# Mutating an antibody Fv against a glutaredoxin

Target, a glutaredoxin from Alphaproteobacteria: MAKVEIYTGMMCGFCSRALRLLDSKNVQYEQIDVSLSSELRAQMRSRAGGKTSVPQIFIDGDHIGGCRELYALETAGHLDGLLAA

Starting Fv, with heavy (H:) and light (L:) chains each numbered sequentially: VH: QVQLVQSGAEVKKPGASVKVSCKASGYTFSLQIINWVRQAPGQGLEWMGDILALGGLTQYDKKFQGRVTMTRDTSISTAYMELSRLRSDDTAVYYCARDNLENTPYDGMDVWGQGTTVTVSS VL: DIQMTQSPSFLSASVGDRVTITCRASQGISNLLAWYQQKPEKAPKRLIYAASNLASGVPSRFSGSGSGTEFTLTISSLQPEDFATYYCQQYNSMPLTFGQGTKLEIK

Modelled complex:
Amino acid sequence: MAKVEIYTGMMCGFCSRALRLLDSKNVQYEQIDVSLSSELRAQMRSRAGGKTSVPQIFIDGDHIGGCRELYALETAGHLDGLLAA
Amino acid sequence: QVQLVQSGAEVKKPGASVKVSCKASGYTFSLQIINWVRQAPGQGLEWMGDILALGGLTQYDKKFQGRVTMTRDTSISTAYMELSRLRSDDTAVYYCARDNLENTPYDGMDVWGQGTTVTVSS
Amino acid sequence: DIQMTQSPSFLSASVGDRVTITCRASQGISNLLAWYQQKPEKAPKRLIYAASNLASGVPSRFSGSGSGTEFTLTISSLQPEDFATYYCQQYNSMPLTFGQGTKLEIK
Repeated sequence: MAKVEIYTGMMCGFCSRALRLLDSKNVQYEQIDVSLSSELRAQMRSRAGGKTSVPQIFIDGDHIGGCRELYALETAGHLDGLLAA
Repeated sequence: QVQLVQSGAEVKKPGASVKVSCKASGYTFSLQIINWVRQAPGQGLEWMGDILALGGLTQYDKKFQGRVTMTRDTSISTAYMELSRLRSDDTAVYYCARDNLENTPYDGMDVWGQGTTVTVSS
Repeated sequence: DIQMTQSPSFLSASVGDRVTITCRASQGISNLLAWYQQKPEKAPKRLIYAASNLASGVPSRFSGSGSGTEFTLTISSLQPEDFATYYCQQYNSMPLTFGQGTKLEIK
């Protein structure tokens, strides 16, 4: 099973949508809430190639991107394989 | 500018295998899908399968399951398609075509290789 | 598998004509449809994605419409360089499937 990490923030619709997809896959993930932490926002920015928006998703340490990229992988038929690794 | 450059034409006998390469320009190969599509003479386009560069994960059309293997080498940004137990009706032009998922939606095959002619004859 | 059926399979038209090619999916594919142009001995070139979005560098005389099961590609004023075969392709579900093609000849 892949290690899944998702950075989220308060009142984030794209975060909720990404979490719904991950929940539908019955995978465990670590949710990292950056709402009140400049330290966690800096961590996310460093790992996400400078991106400051939420969500940011990592699978086995590889940066996937946000909600749009996660859903694109699902539509392309590759998300289940990435999560099973 | 993104390009896909394929290996040269092949002539094979029935029962042999062929391996076609597809080299992509660029450094961010991981969130790209390389599709393999073939076209027999005078015929339409036929999707064979794809490979996600991240993790090397493959999907094959069931018509080719058991005869096709798709691989990639991320260090040289190259994808490969190998078709075994060749028959005369495998004579076709084989294309690689990419879909880039990084920063874009899944929007079809935006860049195509030039094609590789594989001729299978006795 | 989702079968894609194009009509017509062959079309002859004059420069300046408005040309319409249709594509029907055997089940709903939302707007996840692309159109490709292929000239003899060349690789296909993407014209339209997501049913209606014009790909970069494609002339504005090309347009796409439709959703669900019925889609059209329209060329508003046919030019000599538009002589080609046109394919629709669904990317809603695996396996990816193409229409059988429409060969457009200009008289």

The structures here are computed rather than measured, so read every effect on binding as a prediction.

## 1. H:glutamine 59 to histidine

In CDR-H2, H:Gln59 hydrogen-bonds to the target's His78 and Ala76 backbone, and rests against Gly77 and His78. Where does the histidine variant land relative to the template, the best design so far?

Far below it in predicted binding, with no reliable placement on the target. A rigid ring probably cannot reproduce the amide's hydrogen bonds. The starting design remains the template.

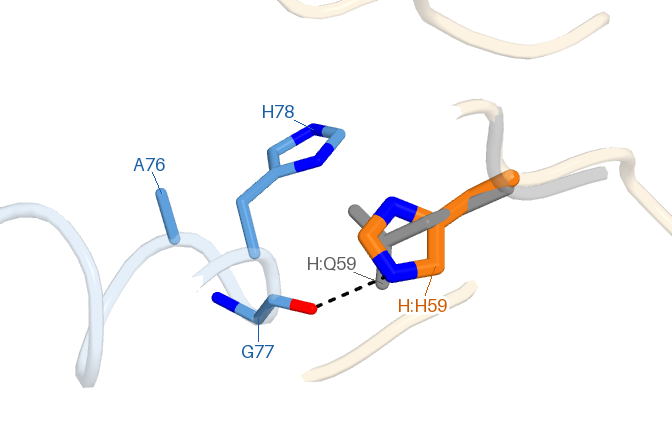
H:glutamine 59 to histidine, with the old side chain gray, the new one orange, and target Ala76, Gly77 and His78 blue. In every panel, a dashed line is a polar contact in that particular model; the text goes by what most predictions agree on, which may be fewer bonds.

## 2. H:proline 105 to tryptophan

H:Pro105 in CDR-H3 touches the target's Arg68. How would tryptophan change the interaction?

It is predicted to strengthen it. H:Trp105 keeps Arg68 and also reaches target Phe14, Arg17 and Tyr71. The broad indole likely suits this patch of aromatic rings and flat arginine groups. This variant becomes the template.

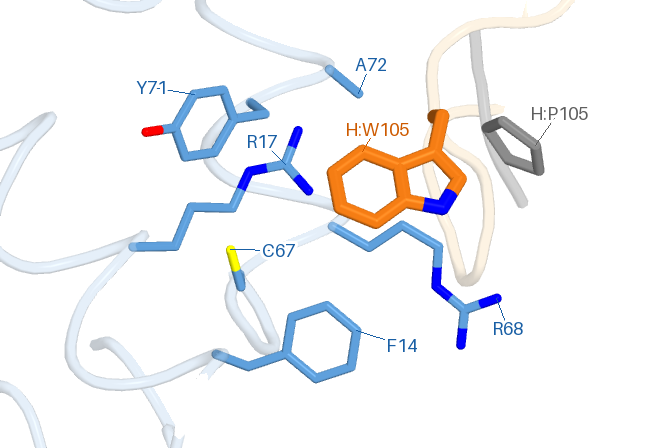
H:proline 105 to tryptophan, with target Phe14, Arg17, Arg68 and Tyr71.

## 3. H:leucine 52 to glutamate

H:Leu52 in CDR-H2 nestles against target Leu73, His78 and Leu82. Does glutamate leave binding unchanged?

No, predicted binding drops sharply, and no dependable complex emerges. Burying a charge beside the target's leucines is probably costly. Leucine stays.

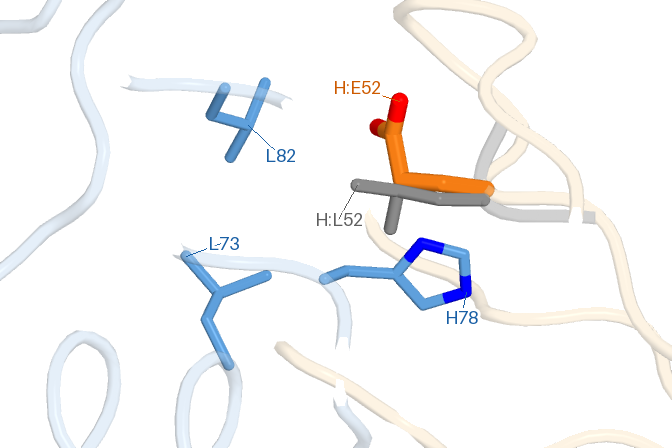
H:leucine 52 to glutamate, overlaid on the template's pose beside target Leu73, His78 and Leu82.

## 4. H:glutamine 59 to valine

H:Gln59 links the target's Ala76 backbone and His78 through hydrogen bonds. Where does a valine variant land?

Far below the template in the predictions, and its position on the target is uncertain. Valine is shorter and has no polar group, so it presumably forfeits those bonds. Glutamine stays.

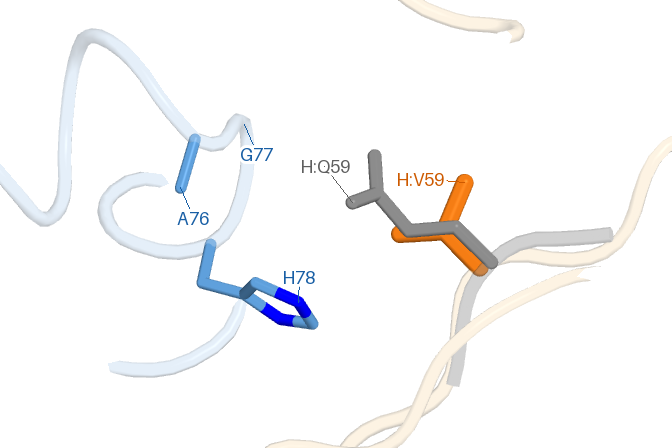
H:glutamine 59 to valine, with target Ala76, Gly77 and His78.

## 5. H:isoleucine 33 to serine

H:Ile33 in CDR-H1 lies against target His78. How would serine change the interaction?

It is expected to weaken it greatly, and the model offers no trustworthy bound arrangement. A small polar residue may leave a gap where isoleucine supports the histidine ring. The mutation is dropped.

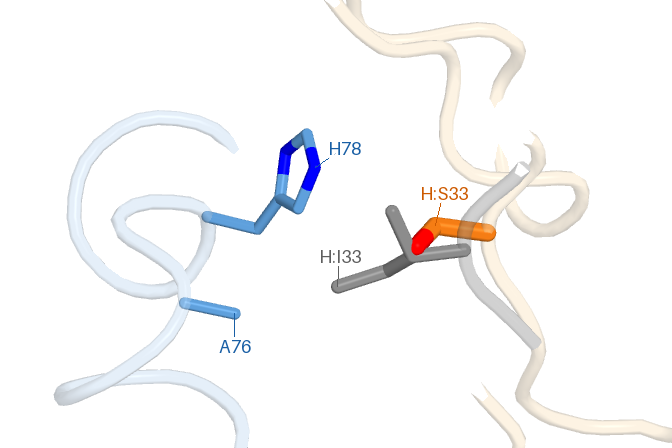
H:isoleucine 33 to serine, with target Ala76 and His78.

## 6. H:leucine 101 to tyrosine

H:Leu101 in CDR-H3 makes a nonpolar contact with target Leu73. Does tyrosine leave binding unchanged?

No, computed binding falls steeply. The complex is too uncertain to show new contacts, but the longer, stiffer side chain may not fit against the target's helix. The template keeps leucine.

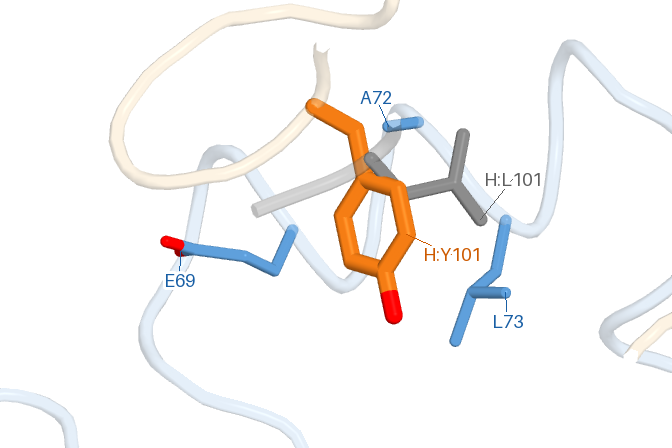
H:leucine 101 to tyrosine, with target Glu69, Ala72 and Leu73.

## 7. H:asparagine 103 to serine, H:threonine 104 to histidine and H:tyrosine 106 to leucine

In CDR-H3, the H:Asn103 backbone hydrogen-bonds to target Arg68 and Glu69. H:Thr104 only grazes those residues and Ala72, while H:Tyr106 covers target Ala72, Thr75 and Ala76. Where does the combined variant land?

Far below the template in predicted binding, so it is set aside. None of the new residues holds a lasting contact, and H:Trp105 loses target Phe14, although H:Leu101 gains Ala72. The loop seems to lose its fit along the helix, but no single mutation can be blamed.

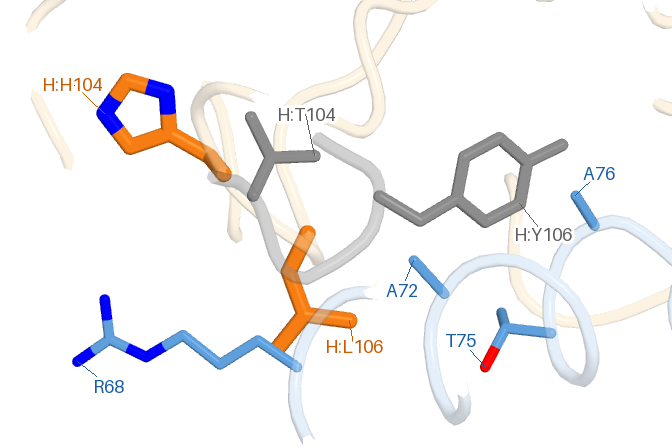
H:tyrosine 106 to leucine and H:threonine 104 to histidine, with target Arg68, Ala72, Thr75 and Ala76.

## 8. H:tyrosine 106 to tryptophan

H:Tyr106 lies across target Ala72, Thr75 and Ala76. How would a larger aromatic residue change the interaction?

It is predicted to weaken it severely. H:Trp106 retains only Ala76, which suggests that the indole cannot settle over these small helical residues as tyrosine does. Tyrosine stays.

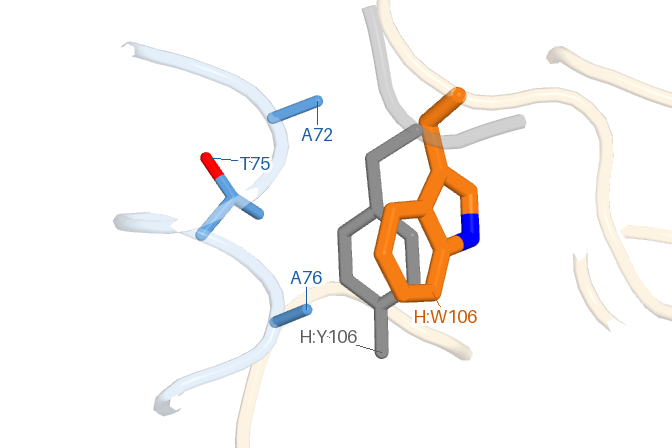
H:tyrosine 106 to tryptophan, with target Ala72, Thr75 and Ala76.

## 9. H:serine 30 to arginine

H:Ser30 in CDR-H1 has no consistent contact with the target. Does arginine leave binding unchanged?

No, predicted binding goes up. H:Arg30 hydrogen-bonds to the backbone of target His63, in a strand. Its length probably lets it reach an acceptor beyond serine's range. The mutation joins H:Trp105 in the template.

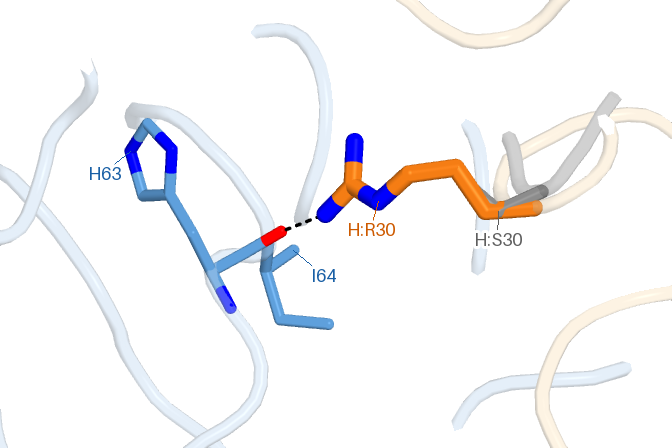
H:serine 30 to arginine, with target His63 and Ile64.

## 10. L:serine 30 to tyrosine

L:Ser30 in CDR-L1 does not engage the target. Where does the tyrosine variant land?

About on par with the template in modelled binding. L:Tyr30 finds no partner either, apparently because the position is too far from the target. Serine is retained.

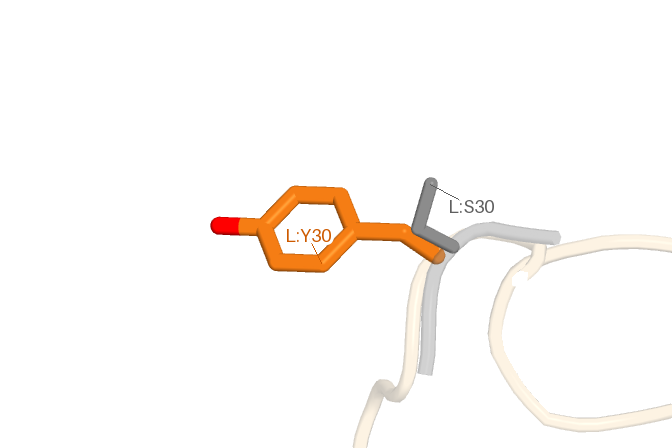
L:serine 30 to tyrosine, with no target residue near enough to draw.

## 11. H:glycine 55 to lysine

H:Gly55 in CDR-H2 makes no lasting contact with the target. How would lysine change the interaction?

It likely wouldn't change its predicted strength. H:Lys55 does form a salt bridge with target Asp60 and leans on Leu82, but the cost of desolvating and ordering a flexible side chain may cancel the benefit. The template is unchanged.

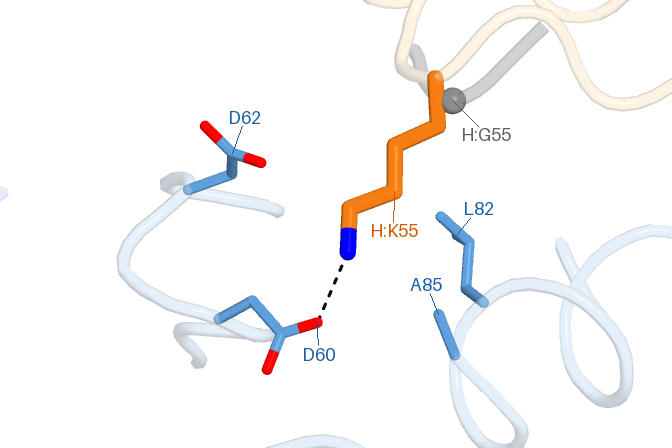
H:glycine 55 to lysine, with target Asp60, Asp62, Leu82 and Ala85.

## 12. H:glutamine 59 to phenylalanine

Besides hydrogen-bonding to target Ala76 and His78, H:Gln59 sits against Gly77 and His78. Does phenylalanine leave binding unchanged?

No, predicted binding is much weaker, with no credible docking arrangement. Histidine, valine and phenylalanine differ widely yet all fare badly, pointing to a need for glutamine's particular reach and hydrogen bonding. Glutamine stays.

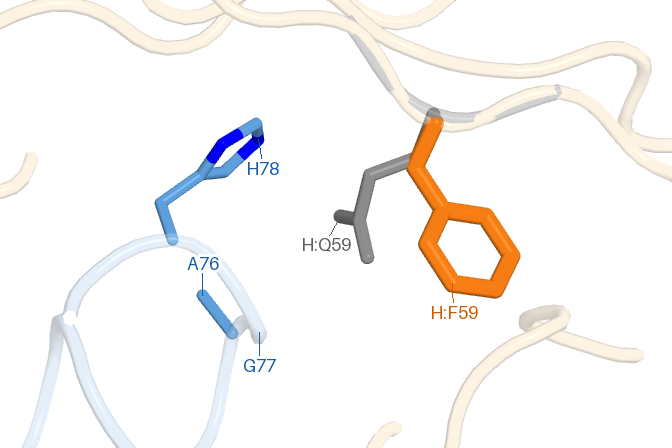
H:glutamine 59 to phenylalanine, overlaid on the template's pose beside target Ala76, Gly77 and His78.

## 13. H:asparagine 103 to aspartate

In the current template, H:Asn103 hydrogen-bonds to target Lys51 and, through its backbone, to Arg68 and Glu69. Where does the aspartate variant land?

Roughly level in predicted binding. H:Asp103 keeps the backbone bonds and forms salt bridges with Lys51 and Arg68, but it also sits near the negative Glu69. Attraction and repulsion may offset each other. Asparagine is retained.

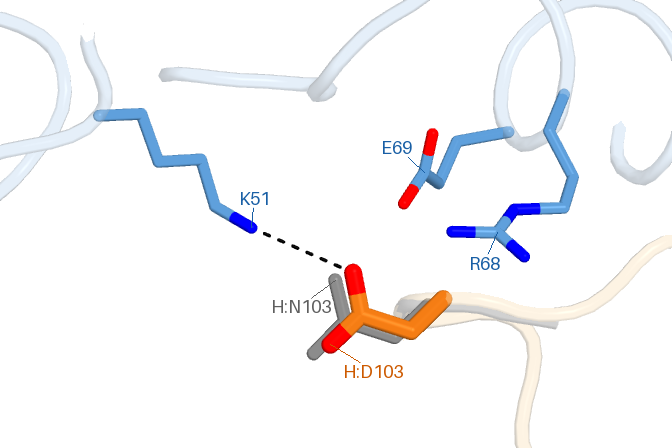
H:asparagine 103 to aspartate, with target Lys51, Arg68 and Glu69.

## 14. H:alanine 53 to valine, H:glycine 55 to lysine and H:aspartate 99 to threonine

H:Ala53 and H:Gly55 in CDR-H2 and H:Asp99 in CDR-H3 all lack stable target contacts. How would mutating them together change the interaction?

It is predicted to strengthen it, and all three mutations enter the template. H:Lys55 again pairs with target Asp60 and touches Leu82, while H:Val53 and H:Thr99 find no regular partner. H:Leu52 loses target Leu82, and H:Gln59 loses Gly77.

The contacts do not explain the gain, since lysine alone makes little difference. Valine, threonine or both may help shape the loops, perhaps in concert with the lysine.

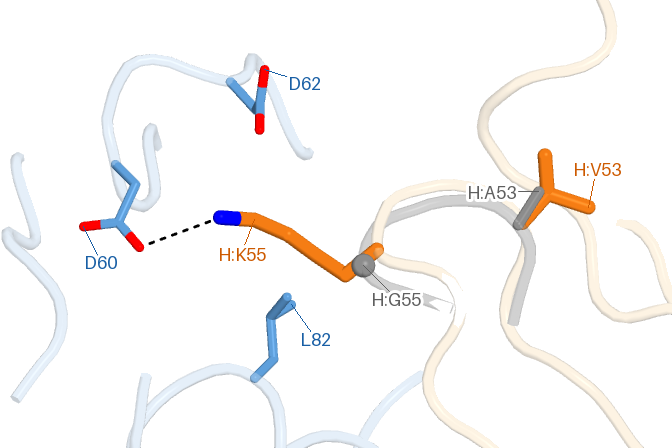
H:glycine 55 to lysine and H:alanine 53 to valine, with target Asp60, Asp62 and Leu82.

## 15. H:aspartate 50 to threonine

H:Asp50 in CDR-H2 hydrogen-bonds to target His78. Does threonine leave binding unchanged?

No, computed binding goes far down. Yet H:Thr50 still bonds to His78, and H:Gln59 gains packing against target Gly77 and a hydrogen bond to its backbone. These contacts leave the loss unexplained, though a carboxylate may be a better partner for histidine than a hydroxyl. Aspartate stays.

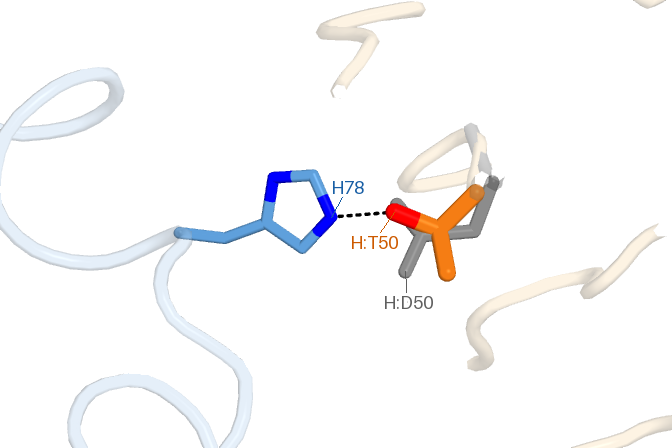
H:aspartate 50 to threonine, with target His78.

## 16. H:arginine 30 to leucine, H:leucine 52 to phenylalanine and H:leucine 54 to phenylalanine

H:Arg30 bonds to the target's His63 backbone. In CDR-H2, H:Leu52 touches target Leu73 and His78, and H:Leu54 touches Asp62. Where does this variant land?

Below the template in predicted binding, so it is not kept. H:Leu30 loses hold of the target, while the phenylalanines preserve the leucines' contacts and H:Phe52 adds Leu82. The H:Lys55 salt bridge shifts from target Asp60 to Asp62. Losing arginine's hydrogen bond is a plausible cause, but the mutations' effects cannot be separated.

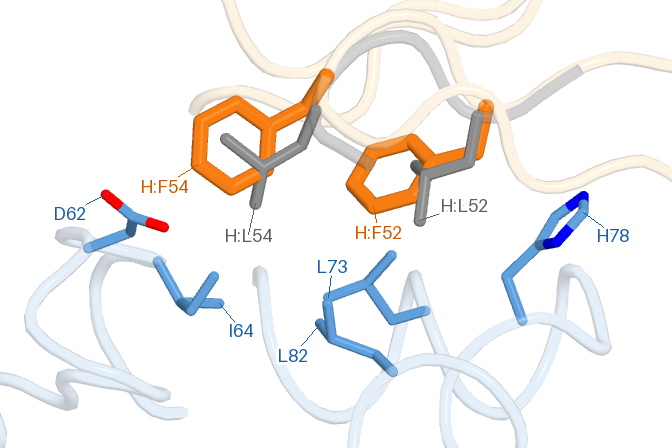
H:leucine 52 to phenylalanine and H:leucine 54 to phenylalanine, with target Asp62, Ile64, Leu73, His78 and Leu82.

## Which design comes out on top?

Variant 14 does, with far better predicted binding than the start. It carries H:Arg30, H:Val53, H:Lys55, H:Thr99 and H:Trp105, with the light chain unchanged.

Final sequence: VH: QVQLVQSGAEVKKPGASVKVSCKASGYTFRLQIINWVRQAPGQGLEWMGDILVLKGLTQYDKKFQGRVTMTRDTSISTAYMELSRLRSDDTAVYYCARTNLENTWYDGMDVWGQGTTVTVSS VL: DIQMTQSPSFLSASVGDRVTITCRASQGISNLLAWYQQKPEKAPKRLIYAASNLASGVPSRFSGSGSGTEFTLTISSLQPEDFATYYCQQYNSMPLTFGQGTKLEIK

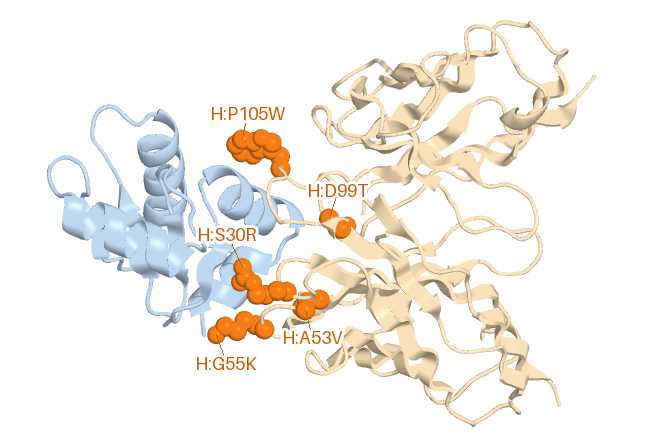
The whole final complex, with the target pale blue, the binder pale orange and the side chains that differ from the start as orange spheres.

## What does this target want from a binder?

The predictions favor a closely fitted setting for target His78: a carboxylate at H:50, glutamine at H:59, and nonpolar side chains at H:33 and H:52. Along the neighboring target helix, they favor leucine at H:101 against Leu73 and tyrosine at H:106 across Ala72, Thr75 and Ala76. Asparagine and aspartate serve about equally at H:103, both keeping the backbone bonds to Arg68 and Glu69.

Predicted gains come from tryptophan at H:105, reaching target Phe14, Arg17 and Tyr71, and from a long hydrogen-bond donor, arginine, at H:30, reaching the His63 backbone. H:Val53, H:Lys55 and H:Thr99 are favored as a set.

The predictions argue against replacing H:Gln59, putting a negative charge at H:52, using a small hydroxyl residue at H:33 or H:50, or enlarging H:Leu101 or H:Tyr106. A new salt bridge at H:55 or H:103 is not enough by itself to raise predicted binding.